# Substitutions in a minibinder directed at an alphaproteobacterial oxidoreductase

The target is an oxidoreductase from Alphaproteobacteria, or possibly one domain of it, annotated as probably involved in sulfite reduction. The site is a mostly helical surface where aromatic side chains lie among several arginines.

Target sequence: MQLIRNGAFVALDFPTVADDEALPEGPAIVSLERWQAERETLRARNTPIGVRLKSGQEPSVIVDDLDKLAVVALELPIFRNGRAYSYARLLRERYGYKGEVRAVGNVLRDQFHFMVRCGFDALEVADNITPDIWAKNVGVFSYSYQPATDGREPVLSLRQRLAQRAASREAV

Starting binder, 78 residues: SFAELYEEVDDLMLRAFDLYPEADAPDDPDLDAEMSEIFAEFMGEIGQDPENAAALRRVRREARELIRRLERRLRRRR

Predicted complex (target, then binder):
């Protein structure tokens, strides 16, 4: 697995810890079930922690904990994966969550653009996803998502990307 | 233009995902399936031929109808 954060390929961090494993001293992601069972202890940690939500686990159940969570990982199932997009929208638009919203599970290349559009700022992707594959699939649409580095213009709009793709096909 | 049509459909899908949880659509398996099907159709057009305007107009019509249904559910709850 690789991690794409704010459009950049980075080292995978926040390992997901199984419910029966001891937490590391560093950052970790736990299941919702573990978060709820150990809530008082986990809220008191001085190290960053995140929660992984399955497709049926709505962000409303952790709304009072969002100030303690560095990462909310939203699981994309093989079927009925539309819920994760709405959960990201809830976190960003309704709950004002400023932490990382991470896509995990069945994360496919043709979903990259819309995940970013919905408010995902991190994606765990398969090892065969290259920077070229990322750029091709995220750049098809109207996309202004870039790490804030210098105030440069955003990534090309959908109109610009389609014109660019058409020109590239003709040049081949 | 095709690019404008595509951007409109993309915005409609975003709107639908915004309305979806507020209308209790996740608890309605028919609406959940319909949302997933429309979105899958939208993604499929990207993968096959992004210049297929007829297919995009079909998705646009479907997304607009879904949004109207979600908005009606919200009004009834208010």
């Amino acid at each position: 697995m690789q991690l794409i954060r704010n459009g950049a390929f980075v080292a995978l961090d926040f390992p997901t810890v199984a419910d029966d494993e001891a937490l590391p001293e560093g950052p970790a992601i736990v299941s919702l079930e573990r978060w709820q069972a150990e809530r008082e202890t986990l809220r008191a940690r001085n190290t960053p922690i995140g929660v992984r939500l399955k497709s049926g686990q709505e962000p409303s159940v952790i709304v009072d904990d969002l100030d303690k969570l560095a990462v909310v990982a939203l699981e994309l199932p093989i079927f009925r994966n539309g819920r994760a997009y709405s959960y990201a929208r809830l976190l960003r638009e309704r709950y004002g969550y400023k932490g990382e919203v991470r896509a995990v599970g069945n994360v496919l290349r043709d979903q990259f653009h819309f995940m970013v559009r919905c408010g995902f700022d991190a994606l765990e992707v398969a090892d065969n996803i290259t920077p070229d594959i990322w750029a091709k699939n995220v750049g098809v649409f109207s996309y202004s998502y870039q790490p804030a580095t210098d105030g440069r213009e955003p990534v090309l709009s959908l109109r610009q990307r389609l014109a660019q793709r058409a020109a590239s096909r003709e040049a081949v | 233009s095709f690019a404008e049509l595509y951007e409109e459909v993309d915005d409609l899908m975003l709107r639908a995902f915004d309305l979806y949880p507020e209308a209790d659509a996740p608890d309605d398996p028919d609406l959940d399936a319909e949302m997933s099907e429309i979105f899958a159709e939208f993604m499929g057009e990207i993968g096959q031929d992004p210049e297929n305007a007829a297919a995009l107009r079909r998705v646009r019509r479907e997304a607009r109808e879904l949004i109207r249904r979600l908005e009606r559910r919200l009004r009834r709850r208010r």

All structures and effects on binding described here are computed rather than measured. Each mutant is made from the best design so far and compared with it, and substitutions always refer to the binder.

## The helical face and its margins

If Glu4Val and Pro29Gln are introduced, binding is predicted to stay about the same. Neither position, in helices 1 and 2 respectively, holds a steady contact before or after. The binder shifts and its Tyr20 gains a hydrogen bond to target Arg83, without evident benefit. The starting design is kept.

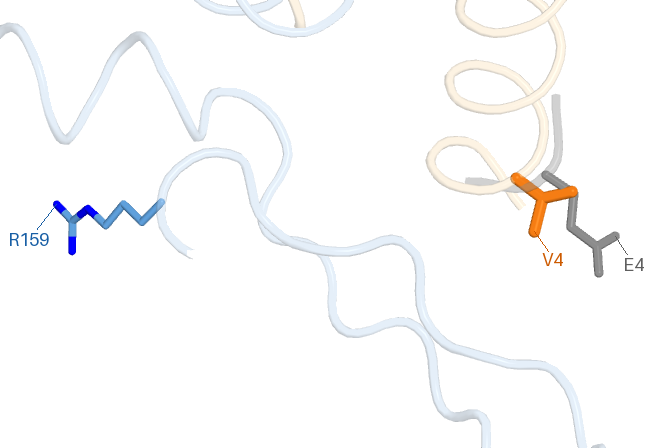
Glu4Val with target Arg159, showing the old side chain in gray, the new one in orange and the target in blue. In every panel, a dashed line is a polar contact in that particular model; some don't hold up in repeat predictions, and the text doesn't count them.

After Asp10Glu and Phe39Tyr, the predicted affinity is essentially the same. The longer Glu10 in helix 1 keeps the salt bridge to target Arg117 and adds a hydrogen bond to target His113. In helix 2, Tyr39 gives up target Phe114, lies against target Arg80, Asn81 and Gly82, and hydrogen-bonds to target Tyr85. Gains and losses may cancel, and the pair is not retained.

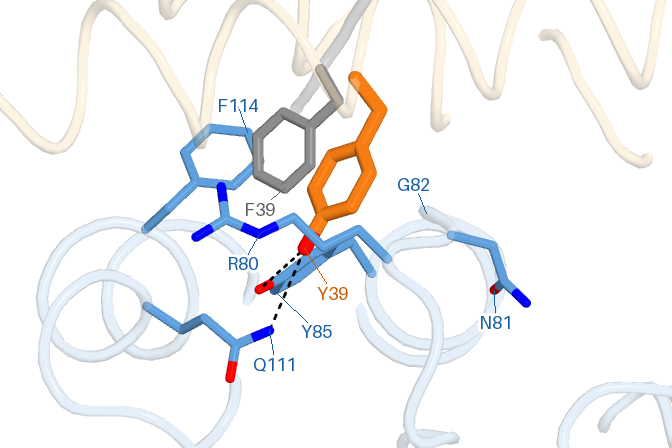
Phe39Tyr with target Arg80, Asn81, Gly82, Tyr85 and Phe114.

Consider Phe2Glu with Phe17Leu, both in helix 1. The pair hardly changes modelled binding and is set aside. Position 2 loses its packing against target Leu162. Leu17 still meets target Tyr85, Ser86 and Phe114, but trades target Gly82 for Arg89 and loses the backbone hydrogen bond to Ser86. An aliphatic side chain thus appears tolerable here.

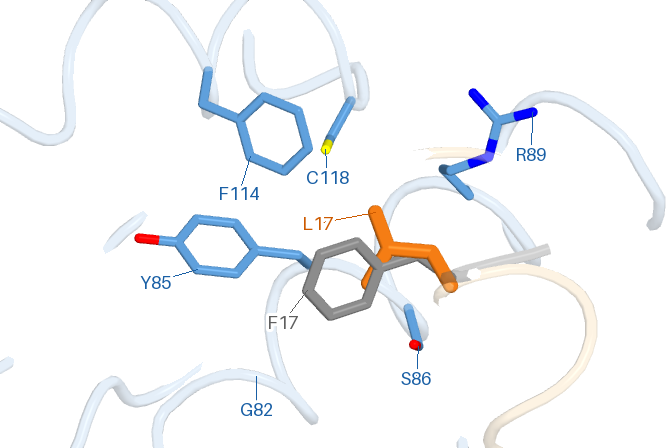
Phe17Leu with target Gly82, Tyr85, Ser86, Arg89 and Phe114.

With Asp18His, Pro21Ala and Ile38Val in place, the target is predicted to be engaged about as well as by the best design so far. His18 forfeits the salt bridge to target Arg89. Ala21 preserves contact with target Ser86 and Leu90 and adds a backbone hydrogen bond to target Arg94, which may compensate. Position 38 has no steady contact in either form. None of the three is kept.

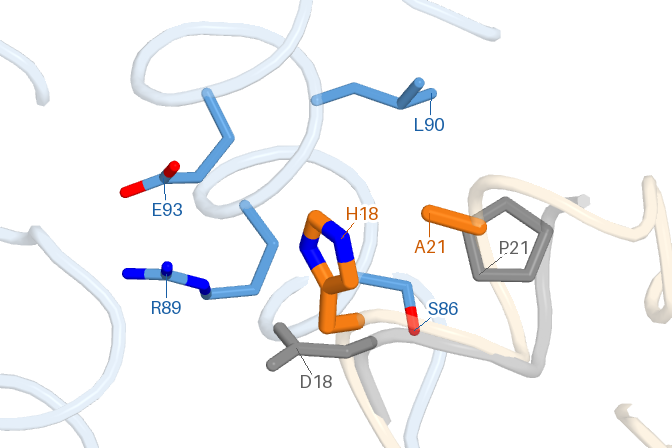
Pro21Ala and Asp18His with target Ser86, Arg89, Leu90 and Glu93.

With Tyr6Ile and Glu22Ile, the modelled association seems to hold. Position 6 lets go of target Phe141 and Leu158, while Ile22 rests against target Arg94 without the former salt bridge. These interactions, toward opposite ends of helix 1, therefore look dispensable. The starting design remains the best so far.

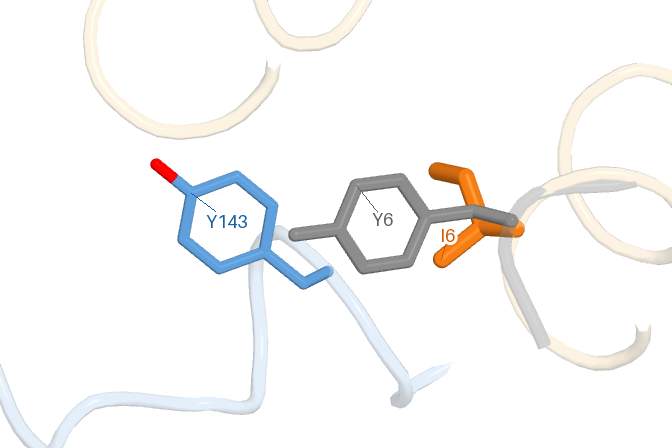
Tyr6Ile with target Tyr143, the old binder superimposed on the new pose.

## Around target Phe114, Arg117 and Phe141

Tighter binding is computed for Tyr6Ala with Leu14Ile. Ala6 retains contact with target Phe141 but not Leu158. Midway along helix 1, Ile14 stays against target Arg89 and Arg117 and exchanges target Cys118 for Phe114. As the pose shifts, binder Asp10 and Phe42 reach target Phe141, and binder Ile46 reaches target Val140. Less bulk at 6 and a branch nearer the backbone at 14 may let the helices settle better, although the two effects cannot be separated. Both substitutions are carried forward.

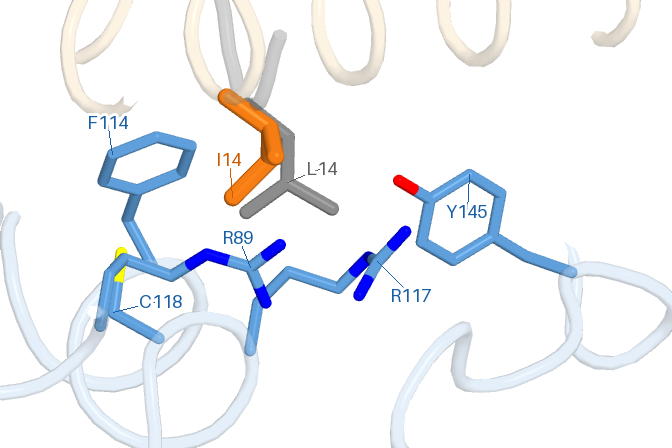
Leu14Ile with target Arg89, Phe114, Arg117 and Cys118.

If Ala3Phe and Asp11Ser are introduced, binding is expected to weaken. Phe3 packs against target Leu162, where alanine only grazes target Ser142. The neutral Ser11, however, cannot maintain aspartate's salt bridge to target Arg117. The lost charge pair plausibly outweighs the peripheral packing, and the mutant is dropped.

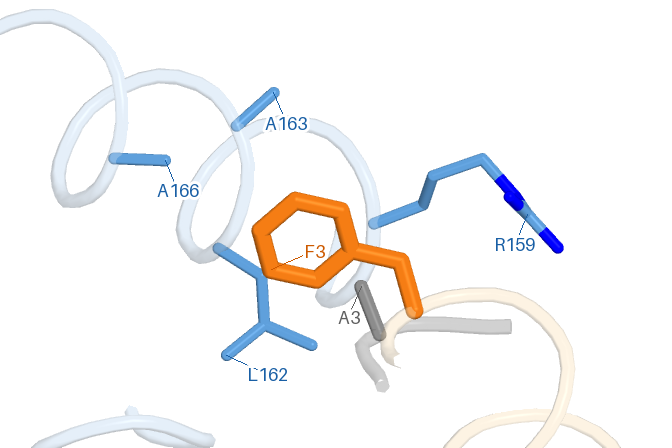
Ala3Phe with target Arg159, Leu162, Ala163 and Ala166, the old binder superimposed on the new pose.

After Asp10Glu, Phe17His and Phe39His, the predicted affinity is much higher. Glu10 keeps aspartate's links to target His113, Arg117 and Phe141, adding packing against His113 but losing a hydrogen bond to target Tyr145. His17 preserves the contacts with target Gly82, Tyr85 and Phe114 and hydrogen-bonds to both the side chain and backbone of target Ser86. His39 stays on target Tyr85 and Phe114 and adds Gly82.

Histidine offers a flat ring with polar nitrogens, which may suit this partly aromatic, partly polar patch. The earlier neutral result for Asp10Glu with Phe39Tyr points toward the histidines, but no mutant isolates either. All three substitutions are carried forward.

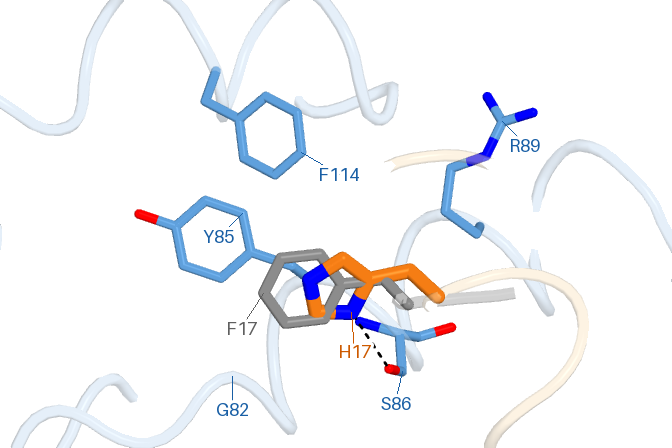
Phe17His with target Gly82, Tyr85, Ser86, Arg89 and Phe114.

Consider next Asp11Ala, Ile14Thr and Asp32Lys. Together they severely impair predicted binding and are discarded. The mutant cannot be placed reliably, so its contacts are unknown. Beforehand, Asp11 and Asp32 pair with target Arg117 and Arg83, and Ile14 lies against target Arg89, Phe114 and Arg117. Removing one charge, reversing another and making a central hydrophobic residue polar could each contribute.

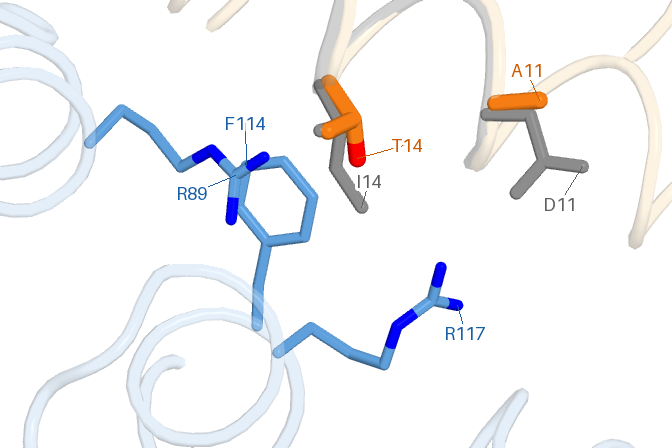
Ile14Thr and Asp11Ala with target Arg89, Phe114 and Arg117, the mutant superimposed on the earlier pose.

With Ala6Arg and Ile46Arg in place, the target is predicted to be engaged better than by the best design so far. Ala6 and the loop residue Ile46 both touch target Phe141, whereas neither arginine has a steady partner. The binder shifts, its Glu10 also leaves Phe141, and its His39 gains a hydrogen bond to target Asn81. The benefit may be indirect, since contacts at the substituted positions do not explain it. Both arginines are carried forward.

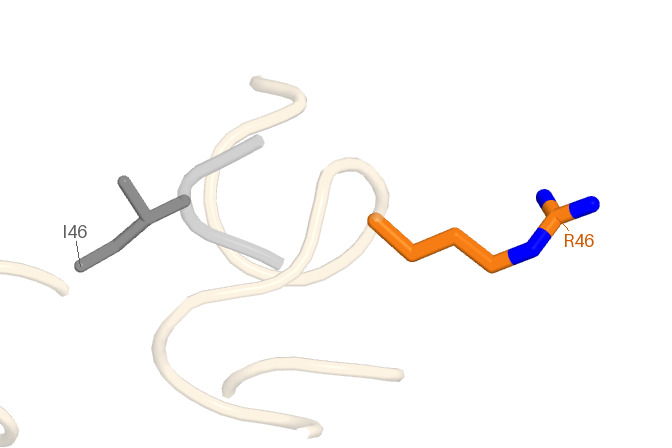
Ile46Arg, the old binder superimposed on the new pose, with no target residue near enough to draw.

## The rim at target Ser86, Arg89 and Glu93

With Asp18Ser and Tyr20Asp, the modelled association appears little changed. Ser18 replaces the salt bridge to target Arg89 with hydrogen bonds to both Arg89 and target Glu93. Asp20 packs against target Ser86, which tyrosine only brushes, while binder Glu22 loses target Arg94. A small hydroxyl side chain seems acceptable between opposite charges, but the pair is not adopted.

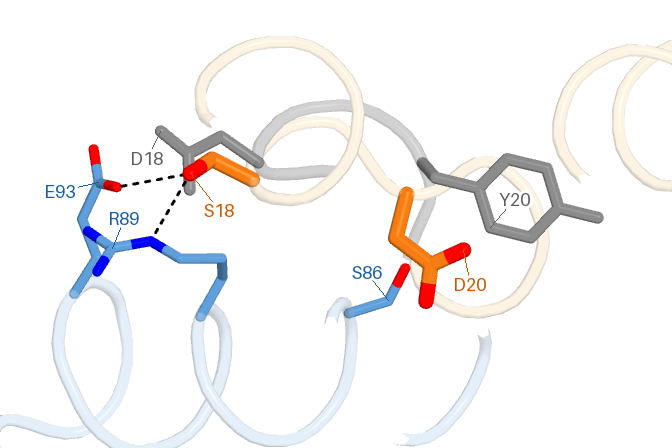
Asp18Ser and Tyr20Asp with target Ser86, Arg89 and Glu93.

For Ser1Ala, Asp18Glu and Asp32Glu, the computed result is weaker binding. Position 1 has no steady contact either way, and Glu18 and Glu32 preserve the salt bridges to target Arg89 and Arg83. The longer Glu18, however, brings its carboxylate near target Glu93, and binder His39 loses target Phe114. Repulsion or poorer packing may be responsible. The mutant is dropped.

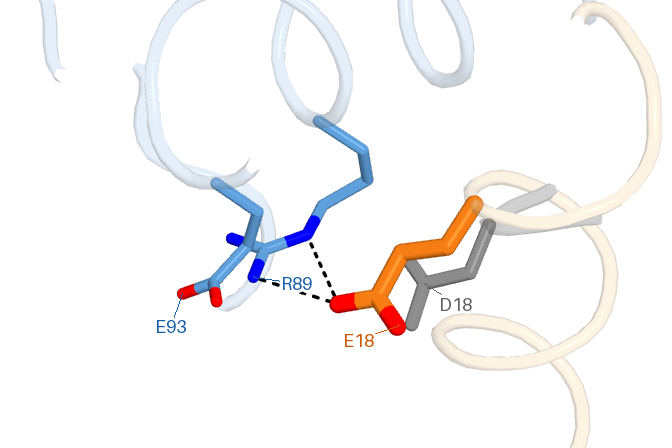
Asp18Glu with target Arg89 and Glu93.

If Tyr20Asp and Gly44Ser are introduced, binding is predicted to weaken greatly. No dependable pose emerges, and the old contacts explain little: Tyr20 only skims target Ser86, and Gly44 has no steady partner. Because Tyr20Asp is tolerated alongside Asp18Ser, suspicion falls on Gly44Ser, in a loop that may need glycine's backbone freedom. Alternatively, Asp20 may be unfavorable while binder Asp18 remains. Neither substitution is kept.

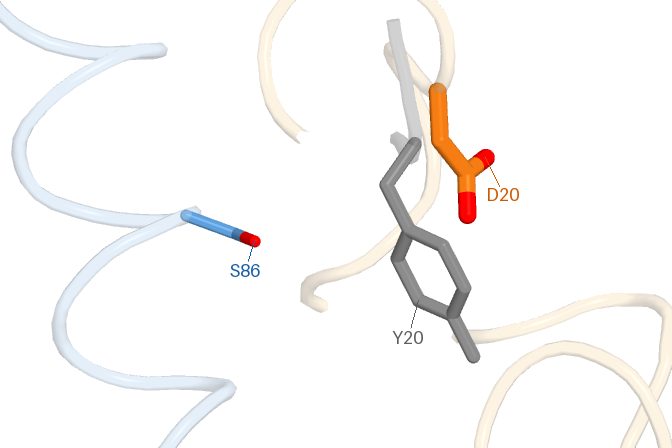
Tyr20Asp with target Ser86, the mutant superimposed on the earlier pose.

After Asp18Phe and Asp32Gln, the predicted affinity is lower. Phe18 spreads over target Arg89, Glu93 and Arg94 but cannot form aspartate's salt bridge, and Gln32 scarcely reaches target Arg83, the partner of Asp32. Binder His39 also loses target Asn81 and Phe114. The added packing apparently fails to repay these losses, and the mutant is discarded.

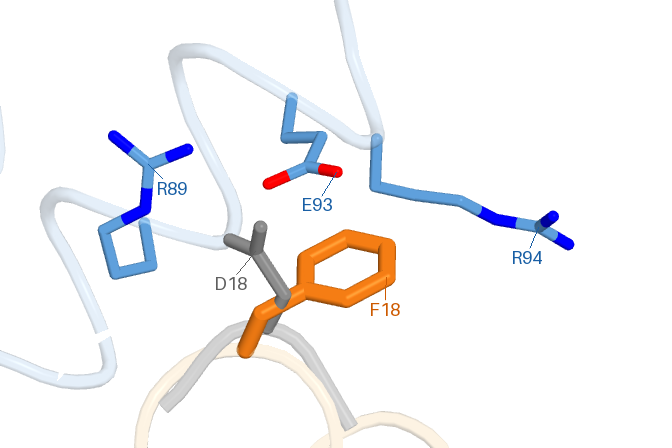
Asp18Phe with target Arg89, Glu93 and Arg94.

Consider Leu5Lys, Ile14Ala and Pro21Phe, all in helix 1. They sharply reduce predicted binding and are not retained. No trustworthy pose is obtained. Beforehand, Leu5 has no steady contact, Ile14 meets target Arg89, Phe114 and Arg117, and Pro21 rests on target Ser86. Alanine may leave a cavity, phenylalanine may crowd the rim, or lysine may disturb the binder's own fold.

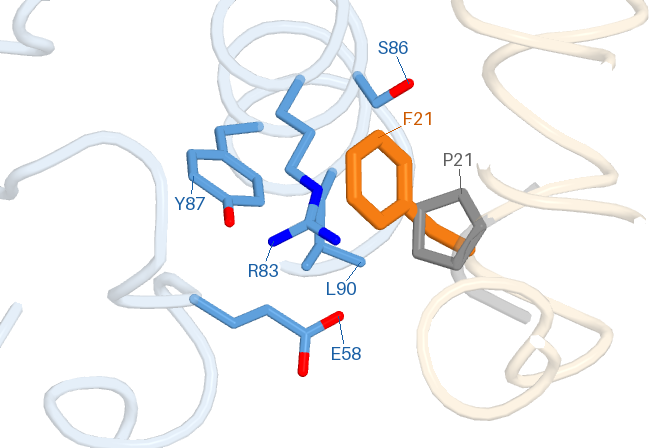
Pro21Phe with target Arg83, Ser86, Tyr87 and Leu90, the mutant superimposed on the earlier pose.

## The interface as a whole

The best design overall carries Tyr6Arg (by way of alanine), Asp10Glu, Leu14Ile, Phe17His, Phe39His and Ile46Arg. It is predicted to bind far better than the starting design, through a confidently modelled interface.

Final sequence: SFAELREEVEDLMIRAHDLYPEADAPDDPDLDAEMSEIHAEFMGERGQDPENAAALRRVRREARELIRRLERRLRRRR

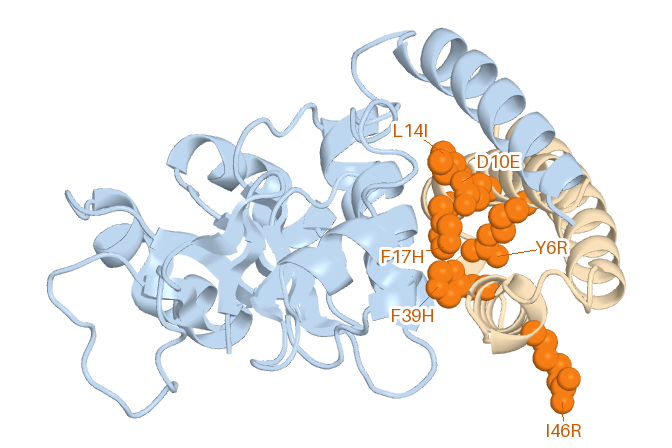
The final complex, with the target in pale blue, the binder in pale orange and side chains that differ from the start as orange spheres.

The predictions favor a hydrophobic center in which binder Met13, Ile14, Phe42 and Met43 gather around target Phe114. Beside it they favor polar rings, with binder His17 and His39 covering target Gly82 and Tyr85 and hydrogen-bonding to target Ser86 and Asn81, respectively. Acidic residues meet the target's surrounding arginines: binder Glu10 and Asp11 pair with Arg117, Asp18 with Arg89, and Asp32 with Arg83. The salt bridge from binder Glu22 to target Arg94 and packing against target Phe141 appear optional.

Because every mutant combines substitutions, what to avoid is inferred. The predictions argue against shrinking binder position 14, removing the negative charge at 11 or 32, placing glutamate or phenylalanine at 18, and perhaps enlarging position 21 or replacing Gly44.